Changing a nanobody against a putative restriction endonuclease domain-containing protein

The target is a putative restriction endonuclease domain-containing protein from unclassified Alphaproteobacteria.

Target sequence, possibly one domain of the protein: MNAPLDLKLRKPEFLRWVQEREGRYELKGGIVTVQAGTTRGHAIICARFLSEILGQLDRNAWEACIADLGVEIGETVRYPDVLVESAGRDGRDLSTSEPALLVEVLSPSSVGTDMTEKPAEYAMLPTLKAYIVASQEEPIVWIWSRGQPQGGAVGEMPQQPLEIAGRDGIIEVPDLGLALSLSEIYRSIGTQ

Starting nanobody and first template, numbered sequentially rather than by an antibody scheme: QVQLQESGGGLVQAGGSLRLSCAASGNIKSILIMGWYRQAPGKEREFVAAILKSGLRNYADSVKGRFTISRDNAKNTVYLQMNSLKPEDTAVYYCASQFLTYWGQGTQVTVSS

Structure prediction before any mutation:
Amino acid sequence: MNAPLDLKLRKPEFLRWVQEREGRYELKGGIVTVQAGTTRGHAIICARFLSEILGQLDRNAWEACIADLGVEIGETVRYPDVLVESAGRDGRDLSTSEPALLVEVLSPSSVGTDMTEKPAEYAMLPTLKAYIVASQEEPIVWIWSRGQPQGGAVGEMPQQPLEIAGRDGIIEVPDLGLALSLSEIYRSIGTQ
Amino acid sequence: QVQLQESGGGLVQAGGSLRLSCAASGNIKSILIMGWYRQAPGKEREFVAAILKSGLRNYADSVKGRFTISRDNAKNTVYLQMNSLKPEDTAVYYCASQFLTYWGQGTQVTVSS
């Protein structure tokens, strides 16, 4: 579903190009890709993540936003569903290279190469404290949390995520003061 | 712990068909996504197809229209029906869970021209 176009752009060109178009796009290694549309469930879970994060963040220190701010990684630009970064940045910026938290809600199109590529790409961002991937159908999330610093060095991002499953589950991102309840994020979702 | 076991590989003429199976055992509640990856000699492992527990599917562009992934929840088994096989499909095929947490041992598929 996420298909490359026969179109190569440098990052500044891409960031301007995407502003004038309908649809969802990413830049992967200089190649523009079209992202598939999303479902009601995807939209609801994204909104609940944002709401819970905004309710808990110290908003003097941090700002959260949605998929319209690009995340730069080398020659790649991604648009995660929710991101957190330090507050006080220029509101005219089209992208960031210093996210602290990224959240993505799974869609059919993200099940594939993106599932392995995105964690590795985001791990290159030294500011990133955690990367969260959430199921849109059941109360299950996966979190990659940056390890504790050693001798002042930035901690490592693990290769494998921690799985948090069940409505009693809590996503913890202590460096941001977050404790996100799966019961709230998945309220009325994944019923059986 | 989850164990994944592939089967159904073999040698087939171009244009032919094979059906791969991946049986899952152990703590299978933790598996929401099952997929197939393949690796040809001297190449990197590449995505082929995946199926979510819900039945939603995704395919690599190179196999769309030729391969079909399916799931039998009663048997905890995922299948890959491979039709219109090409020599380029020759590879070891691996079954894997989300984020490649669990892998099978692989099954060889060889497509002769």

All structures and binding outcomes here are computed predictions, not measurements.

1. What does I33L/S54D/Q98G do to the starting nanobody? Its Ile33 rests against target Val111 and Met115, its Ser54 hydrogen-bonds to target Glu137, and its Gln98 touches target Trp142. The mutant ranks far worse, and its position on the target cannot be predicted reliably. An aspartate near Glu137 may be repelled, but the effects of the three changes cannot be separated.

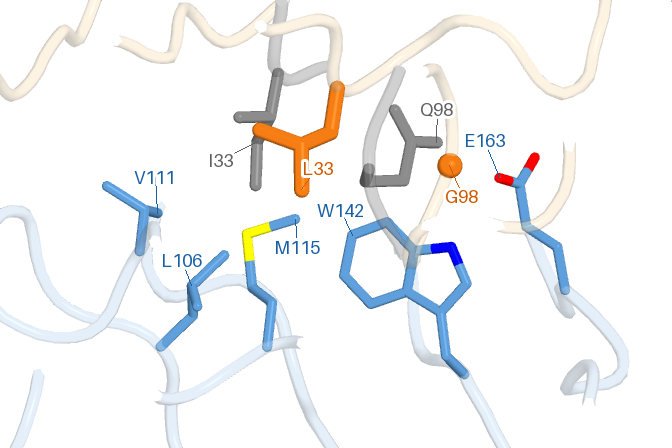
I33L and Q98G near target Val111, Met115 and Trp142, with old side chains gray, new ones orange and target residues blue. Throughout, dashed lines are the polar contacts of just the one model drawn; a bond that most other predictions lack is treated as absent in the text.

2. What happens with S54E, which replaces the CDR2 serine bonded to target Glu137? This mutant ranks worse. Glu54 touches Glu137 without the hydrogen bond, and the neighboring negative charges probably repel each other. Binder Thr101 also loses its hydrogen bond to target Gln160.

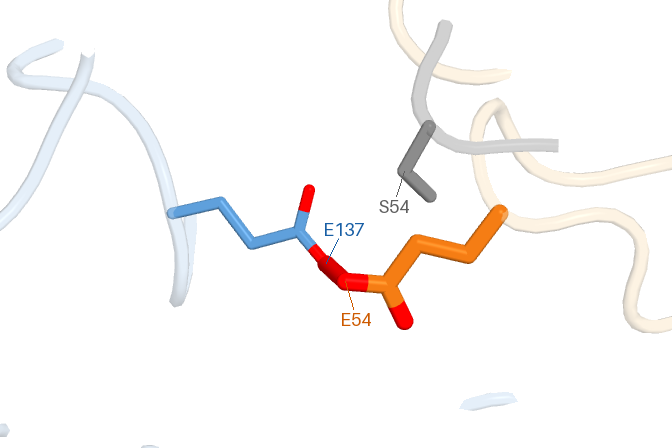
S54E beside target Glu137.

3. How does K29Y/L32Y/Q98G fare? In CDR1, Lys29 has no lasting contact and Leu32 lies against target Ile140 and Trp142, while Gln98 in CDR3 also meets Trp142. The mutant ranks better and becomes the template. Tyr29 reaches target Ile140 and Ala165. Tyr32 keeps the leucine's contacts, touches target Glu138 and hydrogen-bonds to target Ser135 and Glu137, whereas Gly98 only grazes target Met115. The tyrosines plausibly help by covering nonpolar surface and bonding to its polar edge, though no change is tested alone.

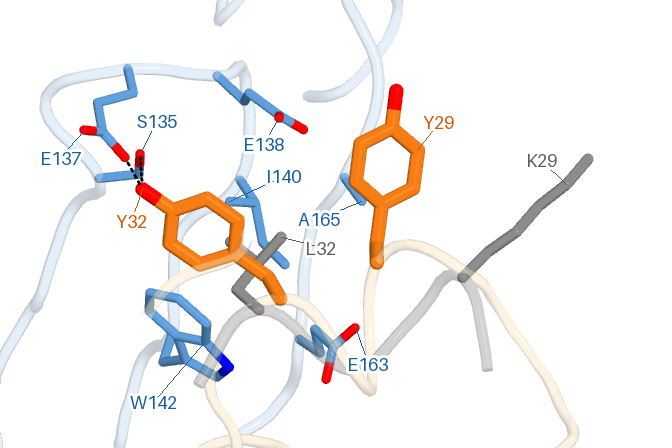
K29Y and L32Y with target Ser135, Glu137, Glu138, Ile140, Trp142 and Ala165.

4. What comes of F99P in CDR3? The template's Phe99 nestles among target Met115, Val133, Trp142, Trp144 and Pro161. With proline, the design ranks far worse. Pro99 no longer reaches Val133 or Pro161, and binder Asn58 loses a hydrogen bond to the backbone of target Val111. The small ring likely leaves this hydrophobic pocket underfilled, and it may also constrain the loop.

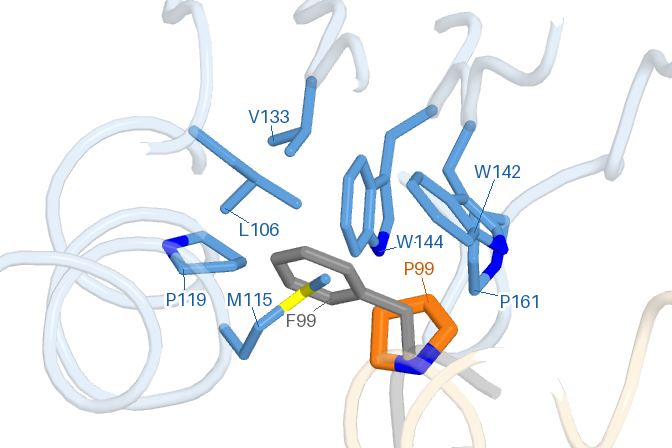
F99P among target Met115, Val133, Trp142, Trp144 and Pro161.

5. What about G98D, where the binder's glycine only brushes target Met115? The result ranks worse than the template. Asp98 sits near target Glu163, so charge repulsion is a likely cause. Other contacts shift too, with binder Tyr29 leaving target Ala165 and binder Ile33 trading target Trp142 for Val111.

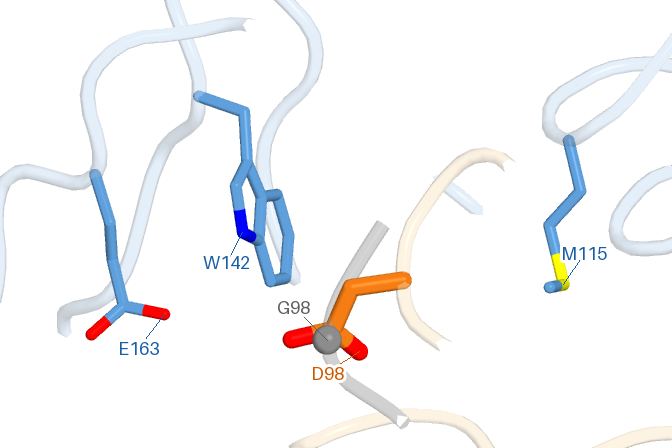
G98D with target Met115, Trp142 and Glu163.

6. What is the effect of L56G, which removes a CDR2 side chain resting on target Pro108? The mutant ranks better and takes over as the template. Gly56 hardly meets Pro108, but binder Tyr29, Tyr32 and Ile33 gain contacts with target Pro139, Glu137 and Leu106, respectively. Binder Tyr32 parts from target Trp142, and binder Leu100 from target Thr116. Glycine may let the loops settle differently, although the contacts give no clear explanation.

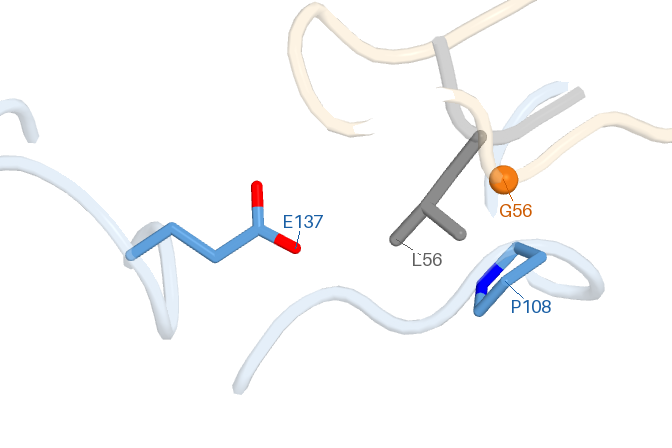
L56G near target Pro108 and Glu137.

7. Where does I33F/L52M/G56S land? Binder Ile33 now contacts target Leu106, Val111, Met115 and Trp142. In CDR2, Leu52 lies on target Pro108 and Val111, and Gly56 skims Pro108. The combination ranks far worse and yields no dependable model of the complex. Phenylalanine may be too bulky for the isoleucine's place, but either of the other changes could be responsible.

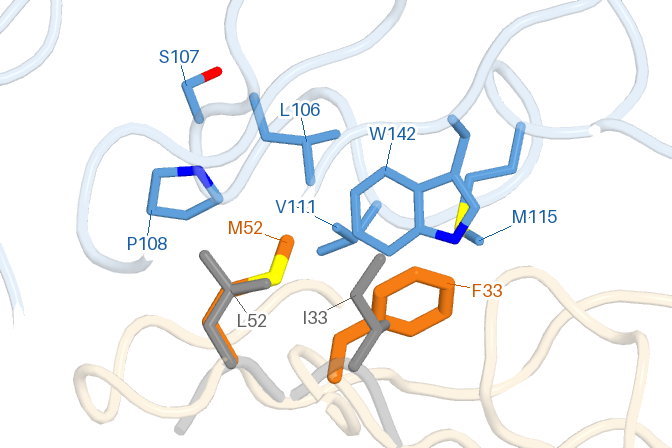
I33F and L52M laid onto the template's pose, near target Leu106, Pro108, Val111, Met115 and Trp142.

8. Does I31L matter, given that this CDR1 isoleucine has no persistent contact with the target? It does: the mutant ranks better and is the new template. Leu31 makes no lasting contact either, so the contacts do not explain the gain. An effect on the shape of the loop is one possibility.

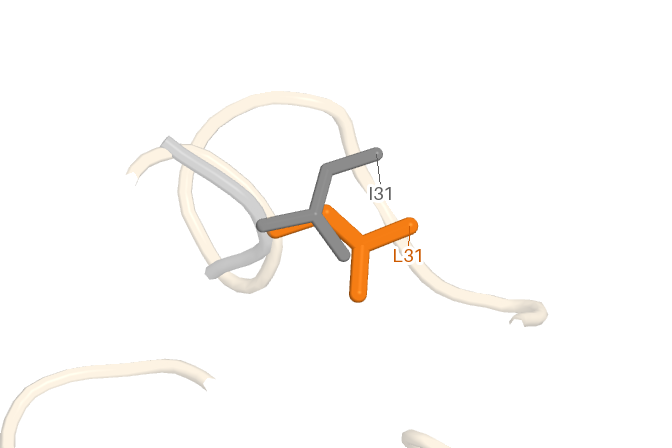
I31L, with no target residue close enough to be drawn.

9. How does Y29L compare with the template, whose Tyr29 spreads over target Pro139, Ile140, Ala165 and Gly166? It ranks far worse. Of those partners, Leu29 keeps only Ala165, and a regained hydrogen bond from binder Thr101 to target Gln160 does not make up the difference. The patch seems to need the reach and flat face of a ring more than hydrophobicity alone.

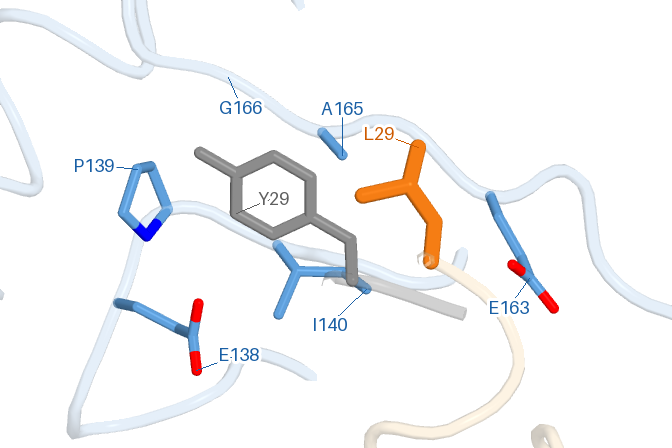
Y29L with target Pro139, Ile140, Ala165 and Gly166.

10. What follows from N58F in CDR2? Asn58 hydrogen-bonds to the backbone of target Ser109 and Val111 and also leans on Val111. The phenylalanine mutant ranks far worse. Phe58 touches target Gly112, but its ring cannot form those bonds, which probably accounts for much of the drop. Binder Phe47 and Ala50 also lose contacts, as does binder Tyr32, whose hydrogen bond to target Ser135 disappears.

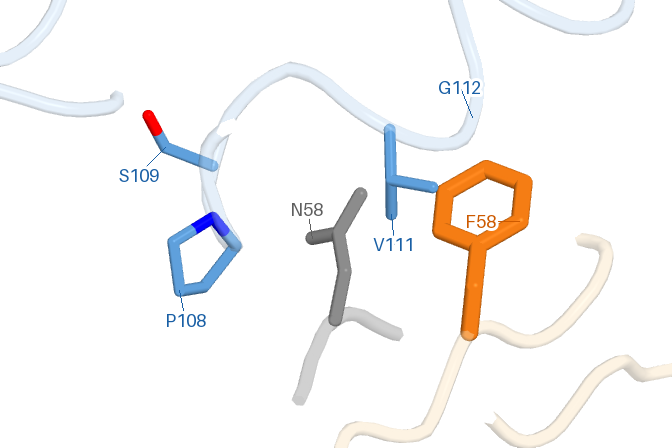
N58F beside target Pro108, Ser109, Val111 and Gly112.

11. What does S54T do at the binder serine that bonds to target Glu137? It ranks about the same, so the template keeps serine. Thr54 preserves the hydrogen bond and presses against Glu137, while binder Tyr32 packs less closely on that residue. The shared hydroxyl appears to do the same job, with no net benefit from the extra methyl group.

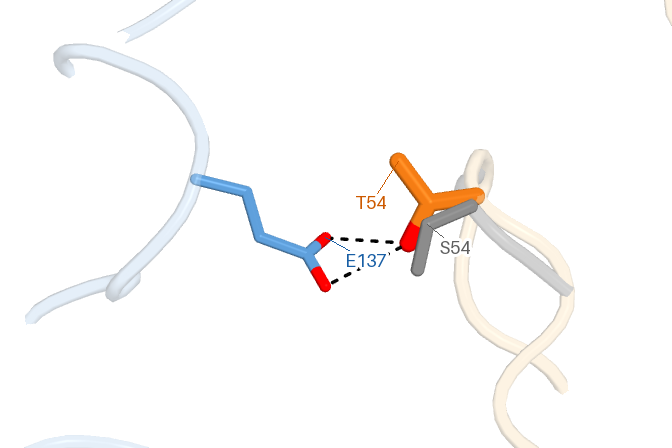
S54T beside target Glu137.

12. And S54Q, which puts a longer amide in place of that serine next to target Glu137? Again the ranking is essentially unchanged, and serine stays. Gln54 rests against Glu137 and hydrogen-bonds to target Glu138 instead. This acidic loop seems to accept neutral hydrogen-bond donors of several sizes, which suggests that glutamate's earlier problem is its charge.

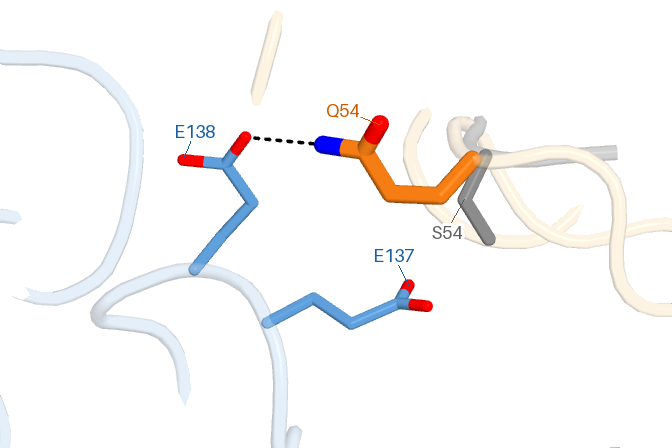
S54Q with target Glu137 and Glu138.

13. How does Y32N/F99Y/L100F turn out? Binder Tyr32 bonds to target Ser135 and Glu137 and touches Glu138 and Ile140. In CDR3, Phe99 fills the hydrophobic pocket and Leu100 meets target Met115. The mutant ranks worse. Asn32 bonds to Glu137 and Glu138 but loses Ser135. Tyr99 keeps the pocket contacts and adds a hydrogen bond to the backbone of Met115, which Phe100 still touches. Losing the ring at 32 or burying a hydroxyl at 99 could be costly, but neither is isolated here.

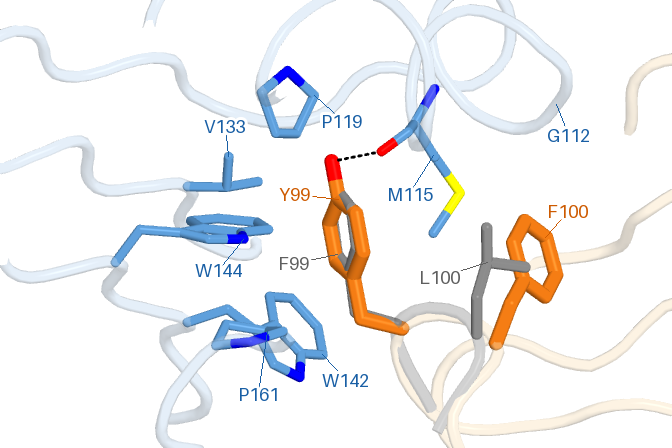
F99Y and L100F with target Met115, Val133, Trp142, Trp144 and Pro161.

14. What happens when Y29R replaces the binder ring lying across target Pro139, Ile140, Ala165 and Gly166? The design ranks worse. Arg29 makes only glancing contact with those residues and with target Glu163. Despite the opposite charges, no salt bridge appears, and the flexible chain probably covers the patch less well than tyrosine.

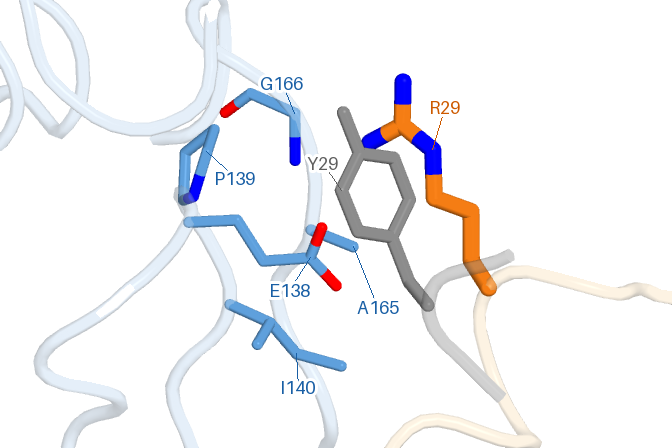
Y29R with target Pro139, Ile140, Ala165 and Gly166.

15. How does F99V fare where binder Phe99 meets target Met115, Val133, Trp142, Trp144 and Pro161? Valine ranks far worse, even though new hydrogen bonds form elsewhere. Like proline, it falls short of Val133 and Pro161. Since valine lacks proline's backbone constraint, poor filling of the pocket is the likeliest explanation for both.

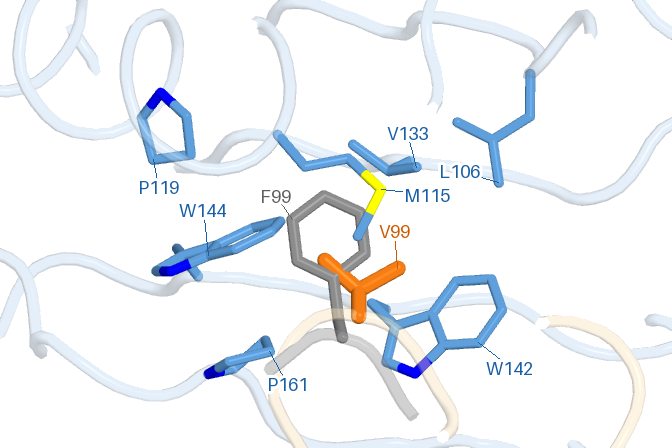
F99V among target Met115, Val133, Trp142, Trp144 and Pro161.

16. What does Y29F/Y32F/I33T do to CDR1? Tyr29 covers the patch around target Ile140, Tyr32 bonds to target Ser135 and Glu137, and Ile33 sits against target Leu106, Val111, Met115 and Trp142. This mutant ranks far worse, with no trustworthy placement on the target. It removes both tyrosine hydroxyls and puts a polar group at a hydrophobic contact, and any of these could contribute.

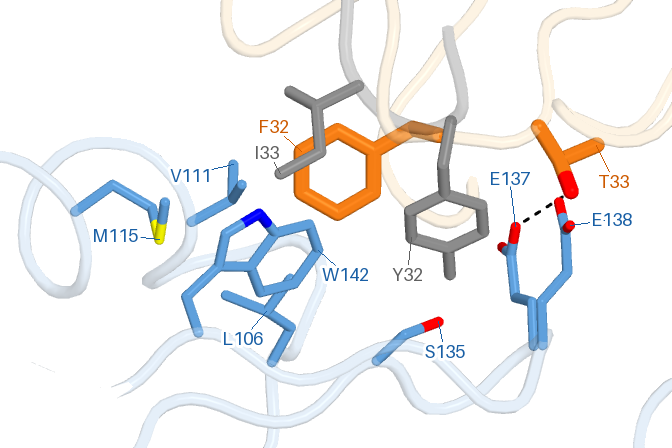
Y32F and I33T with target Leu106, Val111, Met115, Ser135, Glu137 and Trp142.

17. What comes of S30N, at a CDR1 serine that hydrogen-bonds to target Glu163? It ranks worse than the template. Asn30 loses the bond and scarcely reaches Glu163, while neighboring binder Tyr29 slips off target Pro139. The short hydroxyl side chain probably suits the local geometry better than the longer amide.

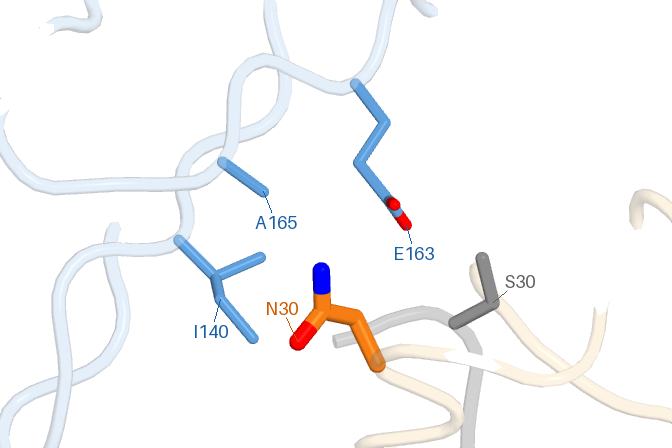
S30N near target Ile140, Glu163 and Ala165.

The best design overall is mutant 8, which carries K29Y/I31L/L32Y/L56G/Q98G. It ranks far better than the starting nanobody, and its interface is predicted with confidence.

Final sequence: QVQLQESGGGLVQAGGSLRLSCAASGNIYSLYIMGWYRQAPGKEREFVAAILKSGGRNYADSVKGRFTISRDNAKNTVYLQMNSLKPEDTAVYYCASGFLTYWGQGTQVTVSS

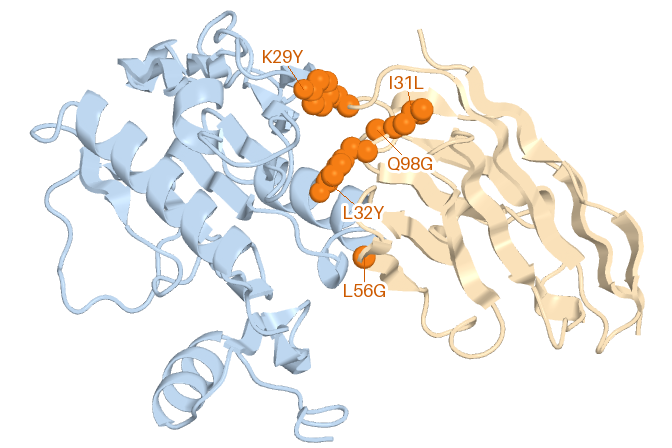
The whole final complex, with the target pale blue, the binder pale orange and the side chains that differ from the start as orange spheres.

What, then, does this target want from a binder? The predictions favor aromatic rings at three binder positions. Phe99 fills the pocket formed by target Met115, Val133, Trp142, Trp144 and Pro161, and Tyr29 covers target Pro139, Ile140, Ala165 and Gly166. Tyr32 links target Ile140 to the polar Ser135 and Glu137. Next to it, binder Ile33 supplies an aliphatic contact with target Leu106, Val111, Met115 and Trp142. The evidence for positions 32 and 33 is less direct, because they change only in combinations.

Around this core, the models favor well-placed polar groups on the binder: Asn58 for the backbone of target Ser109 and Val111, Ser30 for target Glu163, and a neutral donor such as serine, threonine or glutamine at 54 for target Glu137 or Glu138. Binder Lys53 forms a salt bridge with Glu138, though it is never varied. Gly56 and Leu31 in the binder are each favored for reasons that remain unclear.

The predictions argue against acidic side chains at binder positions 54 and 98, which face target glutamates. They also disfavor small side chains at 99, leucine or arginine in place of the ring at 29, and replacements at 30 or 58 that give up the hydrogen bonds.